A binder at this site has to cover aromatic and hydrophobic side chains presented on β-strands while accommodating the polar and charged residues among them. The target is a DUF1905 domain-containing protein from the Parcubacteria group, and the binder is a nanobody. Every structure and outcome here reflects a computed view of the interface, with nothing measured at the bench.

Target sequence: MKKVYSFGARVWLWPGIGGWHFVNVPDSISKDIRKNLGKGMIKIFASVGKTKWGTSLFPHKNSKAEFGYLISVKKIIRKKENIFENDTIKVVFNLK

Starting nanobody: QVQLQESGGGLVEAGGSLRLSCLGSGLISSISIMGWFRQAPGKEREFVASIFRYAGITNYADSVKGRFTISRDNAKNTVYLQMSSLKPEDTAVYYCAGGRGGGNLVWGQGTQVTVSS

Co-folded model of the target and the binder:
Amino acid sequence: MKKVYSFGARVWLWPGIGGWHFVNVPDSISKDIRKNLGKGMIKIFASVGKTKWGTSLFPHKNSKAEFGYLISVKKIIRKKENIFENDTIKVVFNLK
Amino acid sequence: QVQLQESGGGLVEAGGSLRLSCLGSGLISSISIMGWFRQAPGKEREFVASIFRYAGITNYADSVKGRFTISRDNAKNTVYLQMSSLKPEDTAVYYCAGGRGGGNLVWGQGTQVTVSS
Repeated sequence: MKKVYSFGARVWLWPGIGGWHFVNVPDSISKDIRKNLGKGMIKIFASVGKTKWGTSLFPHKNSKAEFGYLISVKKIIRKKENIFENDTIKVVFNLK
Repeated sequence: QVQLQESGGGLVEAGGSLRLSCLGSGLISSISIMGWFRQAPGKEREFVASIFRYAGITNYADSVKGRFTISRDNAKNTVYLQMSSLKPEDTAVYYCAGGRGGGNLVWGQGTQVTVSS
């Protein structure tokens, strides 16, 4: 059963090795995913624009301390889609 | 609404060890990634190590791999940096930082580490 999720989110940067860029998965989507899955990393297929890649949902907590997820936007994806910090992008993904 | 407080800095001889602590207060659970940065006099602040608090994934600068270990204790809202085989070039102010999603980082005030030869 492959449910597909779609959302817009702002890209933000953790300033460390690798230049980690993230988007936050909206709380409504995160709650739907969490119903049947643990709180660890979850493998997904993601796409932005015309580029698709395999990655994972990274566990995190929102500002209300509720459990949620982040998606890493890898360097090669950012190059292909011309994505920079603070851009708003539309992400589509499904669970593997 | 999140504050970070470093501790554990000091003077240590080359080859020695030191453990830094970073205690978070406020809505610390919203901080998904934490790390250590350092700044030597006259140099730019540089990345040392990071940890994803809820996934346990760690990253290290090449200059500290094998000598430093980052860890966390989420029950105590604390992240640690265990430093071993210290060198004079590790001398710096060490800062704790946290990312809460959405891009704005939280920084501590720093703790001095001095490694004498």

Numbering runs sequentially along each chain, without an antibody scheme. Mutations are always in the nanobody, and each mutant is built on and compared with the reference, the best design so far.

I33V shortens a CDR1 residue that rests against the target's W14. The predicted binding outcome, with the starting design as the point of comparison, is a wash. Valine still reaches W14, so the missing methyl group seems to contribute little. I33 stays.

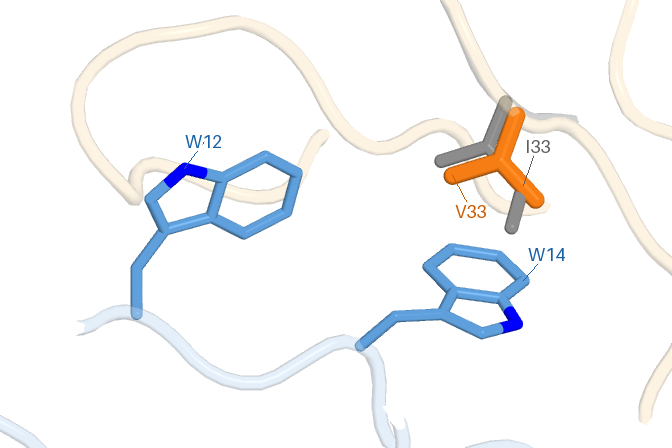
I33V near target W12 and W14, with the old side chain in gray, the new one in orange and target residues in blue. Here and below, any dashes link polar atoms that lie close in one sampled model; some don't hold up in repeat predictions, and the text doesn't count them.

A55F enlarges a CDR2 alanine lying against target M41 and P59. The mutation leaves predicted affinity about unchanged. The ring touches target F58 and P59, but both it and the binder's I57 are now out of contact with M41. One hydrophobic contact apparently replaces another, and A55 stays.

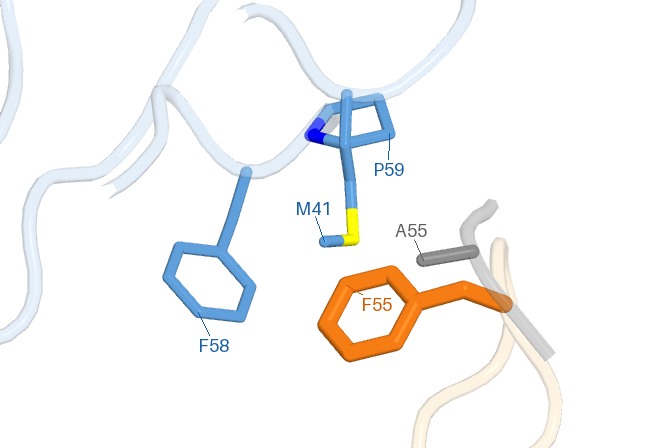
A55F with target M41, F58 and P59.

L27I/G102L changes a CDR1 leucine touching target S63 and a CDR3 glycine whose backbone hydrogen-bonds to target R10. After these mutations, computed affinity is about the same. Both contacts persist. Binder S29 gains a hydrogen bond to the target's N62 backbone and touches A65, and binder I33 reaches W12, while binder I57 loses M41. The rearrangement brings no evident net benefit, and neither mutation is kept.

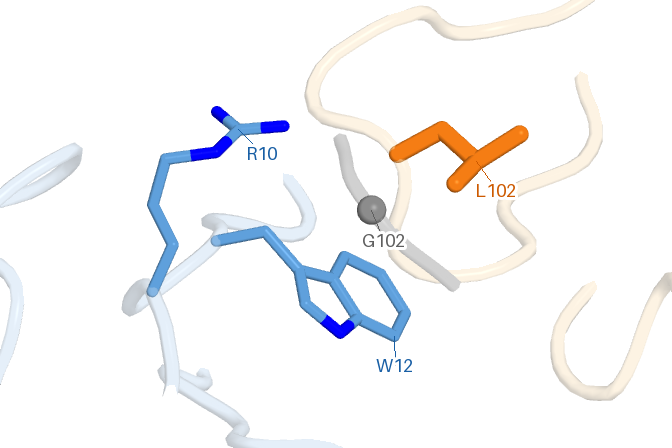
G102L with target R10 and W12.

G99N adds a side chain in CDR3, where glycine only grazes target W14. This mutant is predicted to perform better than the reference. Asparagine lies against both W12 and W14, probably filling space that glycine leaves empty beside the indole rings. In CDR1, L27 shifts from target S63 to K64 and A65, and S30 takes up S63. G99N becomes the reference.

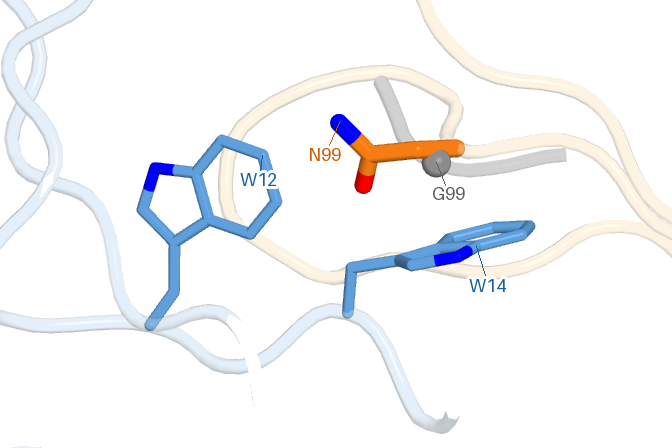
G99N with target W12 and W14.

G101L replaces a CDR3 glycine that has no lasting contact with the target. The modelled binding outcome is a draw. Leucine meets target H60 and binder Y54 gains target F67, but the recently formed contacts of binder L27 and S30 disappear. The gains and losses may cancel, and the reference stands.

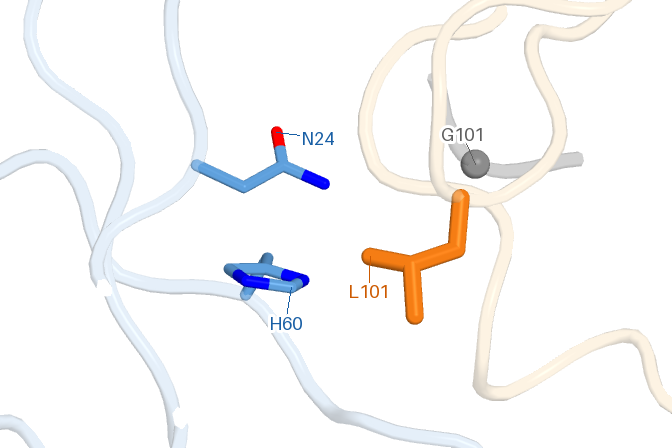
G101L with target N24 and H60.

Y54G removes a CDR2 ring that sits against target P59 and K61. This lowers predicted affinity. Glycine makes no sustained contact, and binder S32 loses a hydrogen bond to the K61 backbone. The tyrosine likely provides a broad surface for the proline ring and the aliphatic part of the lysine, and glycine may also loosen the loop. Y54 stays.

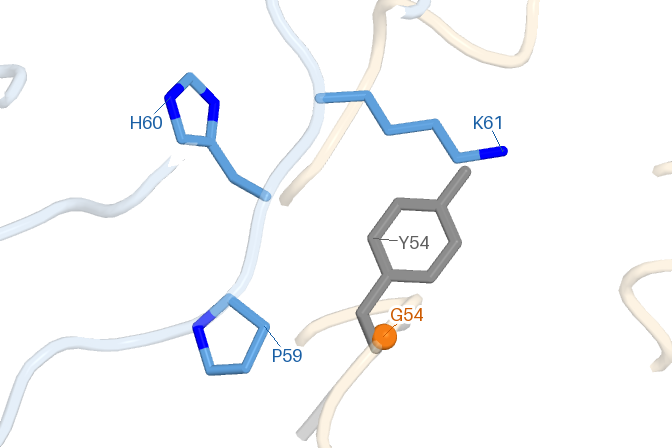
Y54G with target P59, H60 and K61.

L105F changes the CDR3 leucine that covers target W14 and P15. After L105F, expected affinity is lower. The complex cannot be placed with confidence, so there are no reliable new contacts to read. A larger, rigid ring may fit poorly where the branched leucine sits. L105 stays.

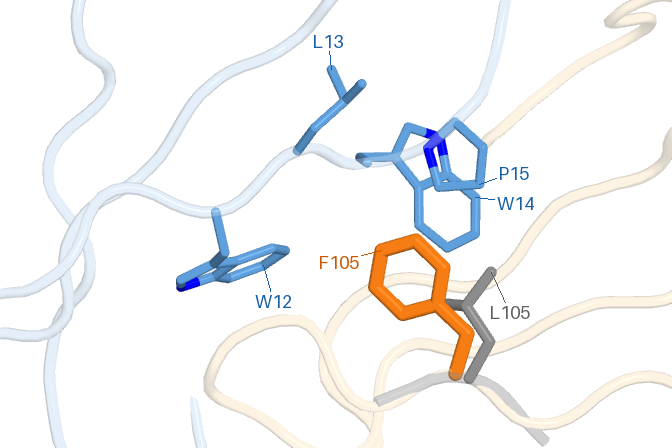
L105F with target W12, L13, W14 and P15.

I57V/N59Q alters CDR2, where I57 touches target M41 and F58 and the binder's N59 only brushes target W20. The mutant is predicted to outperform the reference. Valine contacts W20 and M41, while glutamine lies against I17 and W20 and hydrogen-bonds to the target's I17 backbone. An extra methylene plausibly brings the amide within reach of that loop, although neither mutation is tested alone. Both are carried forward.

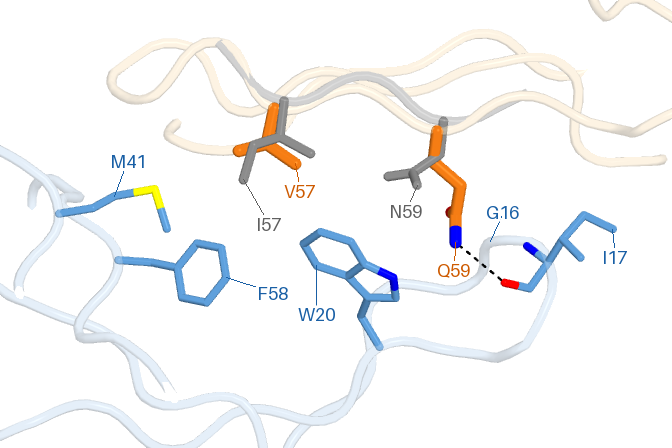
I57V/N59Q with target G16, I17, W20, M41 and F58.

N99F puts an aromatic ring in place of the asparagine against target W12 and W14. The predicted result for binding is a loss. Phenylalanine touches the same tryptophans and binder S32 gains a hydrogen bond to target H60, but binder I33 loses target F22. The ring may be too bulky to leave its neighbors in place. N99 stays.

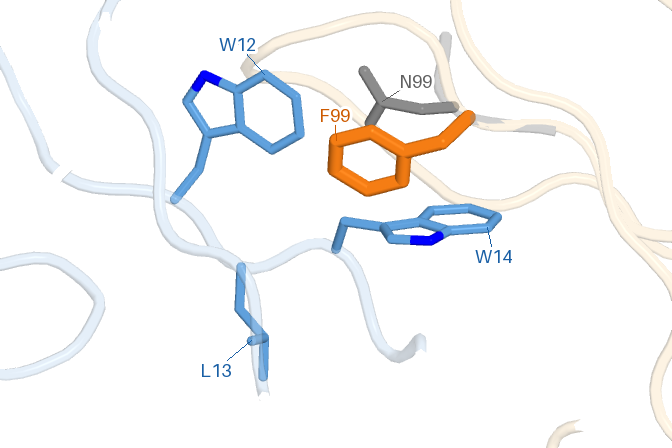
N99F with target W12, L13 and W14.

S29A/A55P changes a CDR1 serine in marginal contact with target K61 and A65, along with the alanine against target M41 and P59. Together they sharply lower predicted affinity, and no dependable binding geometry emerges. Proline removes a backbone NH and restricts torsion angles, which could distort CDR2, but the loss of the serine hydroxyl cannot be excluded as a cause. Both are discarded.

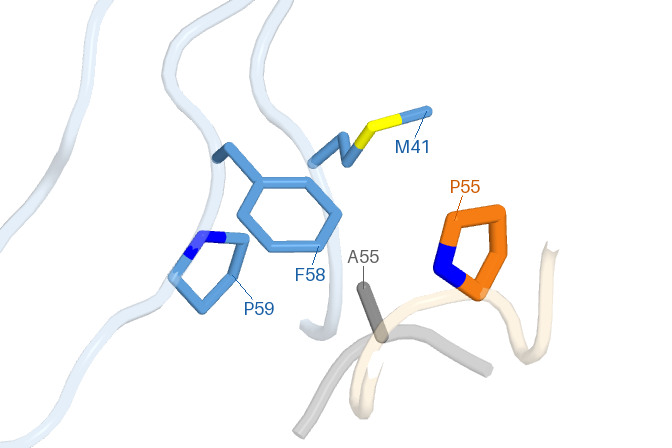
A55P with target M41, F58 and P59.

A55L/N99S enlarges the alanine at target M41 and P59 and shortens the asparagine at target W12 and W14. After these mutations, modelled affinity is lower. Each new residue keeps the same partners and binder I33 gains target W20, but binder Y54 loses target P59 and H60. Leucine may displace the adjacent tyrosine, or serine may cover the tryptophans less well. The reference is unchanged.

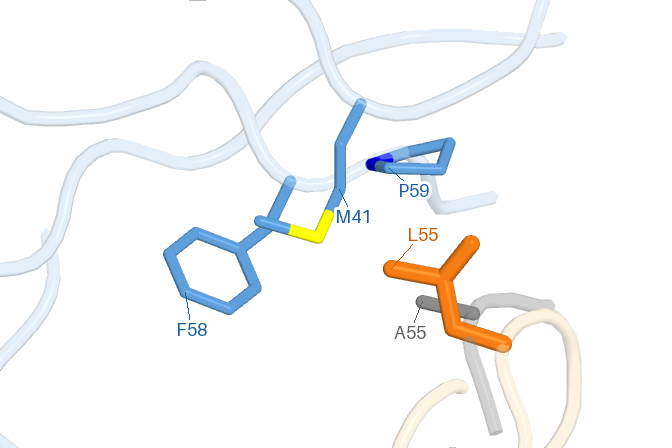
A55L with target M41, F58 and P59.

G101L/N104T changes two CDR3 residues, neither in regular contact with the target. This mutant is predicted to bind better than the reference. L101 now touches target N62 and S63, and its backbone hydrogen-bonds to target N24, while T104 stays clear of the interface. Binder S30 loses S63, and binder S32 loses its bond to the K61 backbone. G101L alone made little difference earlier, so T104 or the intervening CDR2 mutations may help the loop settle differently. Both mutations join the reference.

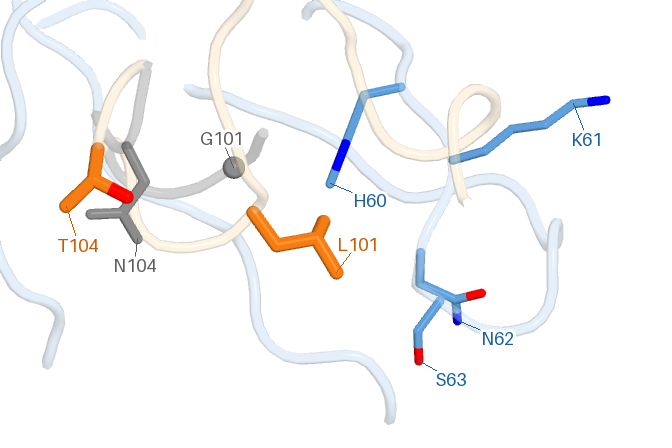
G101L/N104T with target H60, K61, N62 and S63.

G102D places an acidic side chain on the glycine whose backbone bonds to target R10. The computed binding outcome is a gain. That hydrogen bond persists and no new contact appears, so contacts alone do not explain it. A carboxylate near the arginine may be electrostatically favorable, or aspartate may steady the loop. G102D is carried forward.

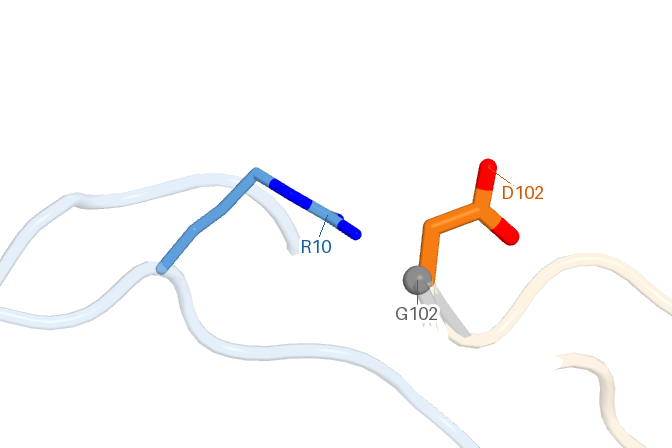
G102D with target R10.

N99I substitutes a β-branched hydrophobic residue for the asparagine at target W12 and W14. This reduces predicted affinity. Isoleucine touches both rings, so the contacts offer no explanation. With phenylalanine also unfavorable, the position seems to prefer the size, shape or polarity of asparagine to added hydrophobicity. N99 stays.

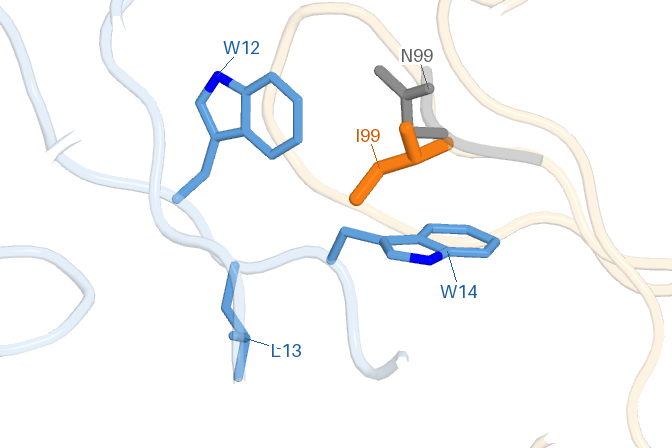
N99I with target W12, L13 and W14.

A55W/G103M adds bulk at the alanine against target M41 and P59 and at a CDR3 glycine that skims target R10, W12 and L13. Afterward, expected affinity is much lower. Tryptophan adds target F58 to its partners and methionine lies against R10 and W12, but binder L101 loses its backbone bond to target N24. Methionine may disturb a turn that needs glycine, or tryptophan may crowd CDR2. Neither is kept.

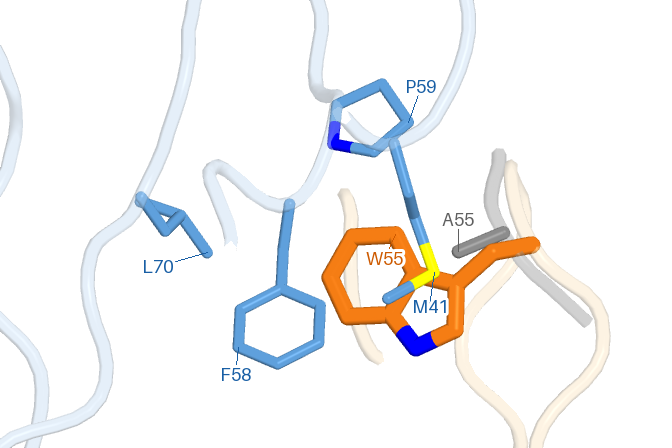
A55W with target M41, F58, P59 and L70.

D102E lengthens the acidic residue whose backbone bonds to target R10. The mutant is predicted to perform worse than the reference. The bond remains, and binder V57 regains a contact with target M41 that had lapsed, so the contacts do not account for the loss. Since the charge is the same, aspartate's benefit probably depends on carboxylate placement or loop conformation. D102 stays.

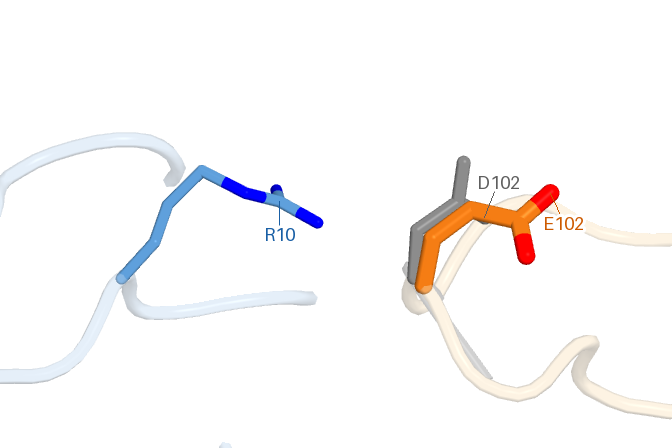
D102E with target R10.

The best design is I57V/N59Q/G99N/G101L/G102D/N104T. It is predicted to bind far better than the starting nanobody, with a confidently modelled interface.

Final nanobody: QVQLQESGGGLVEAGGSLRLSCLGSGLISSISIMGWFRQAPGKEREFVASIFRYAGVTQYADSVKGRFTISRDNAKNTVYLQMSSLKPEDTAVYYCAGNRLDGTLVWGQGTQVTVSS

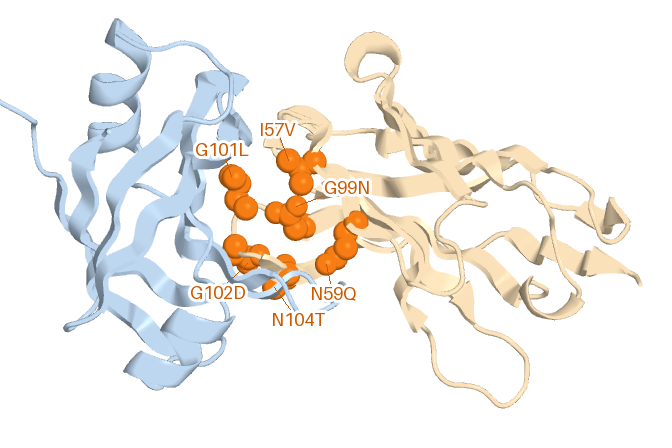
The final complex, with the target in pale blue, the binder in pale orange and side chains that differ from the start as orange spheres.

The predictions favor a binder that covers the target's aromatic patch with closely fitted side chains. Target W12 and W14 are best met by asparagine at binder position 99, and W14 and P15 by leucine at 105, with I33 alongside, where valine is tolerated. Binder F37, F47, S50 and F52 complete the cover over target W14 to I17, W20, F22 and F58, though they are never varied. Tyrosine at binder 54 spans target P59, H60, K61 and F67, and alanine at 55 suffices for M41 and P59.

Around this core, the predictions favor hydrogen bonds involving backbone atoms: binder Q59, introduced with V57, to the backbone of target I17; the backbone of L101, introduced with T104, to target N24; and the backbone at 102 to target R10, with aspartate the preferred side chain.

They disfavor glycine at binder 54, phenylalanine at 105, phenylalanine or isoleucine at 99, and glutamate in place of D102. S29A/A55P, A55L/N99S and A55W/G103M are also best avoided, although their individual mutations cannot be blamed separately. At this site, extra hydrophobic bulk alone does not reliably raise predicted affinity.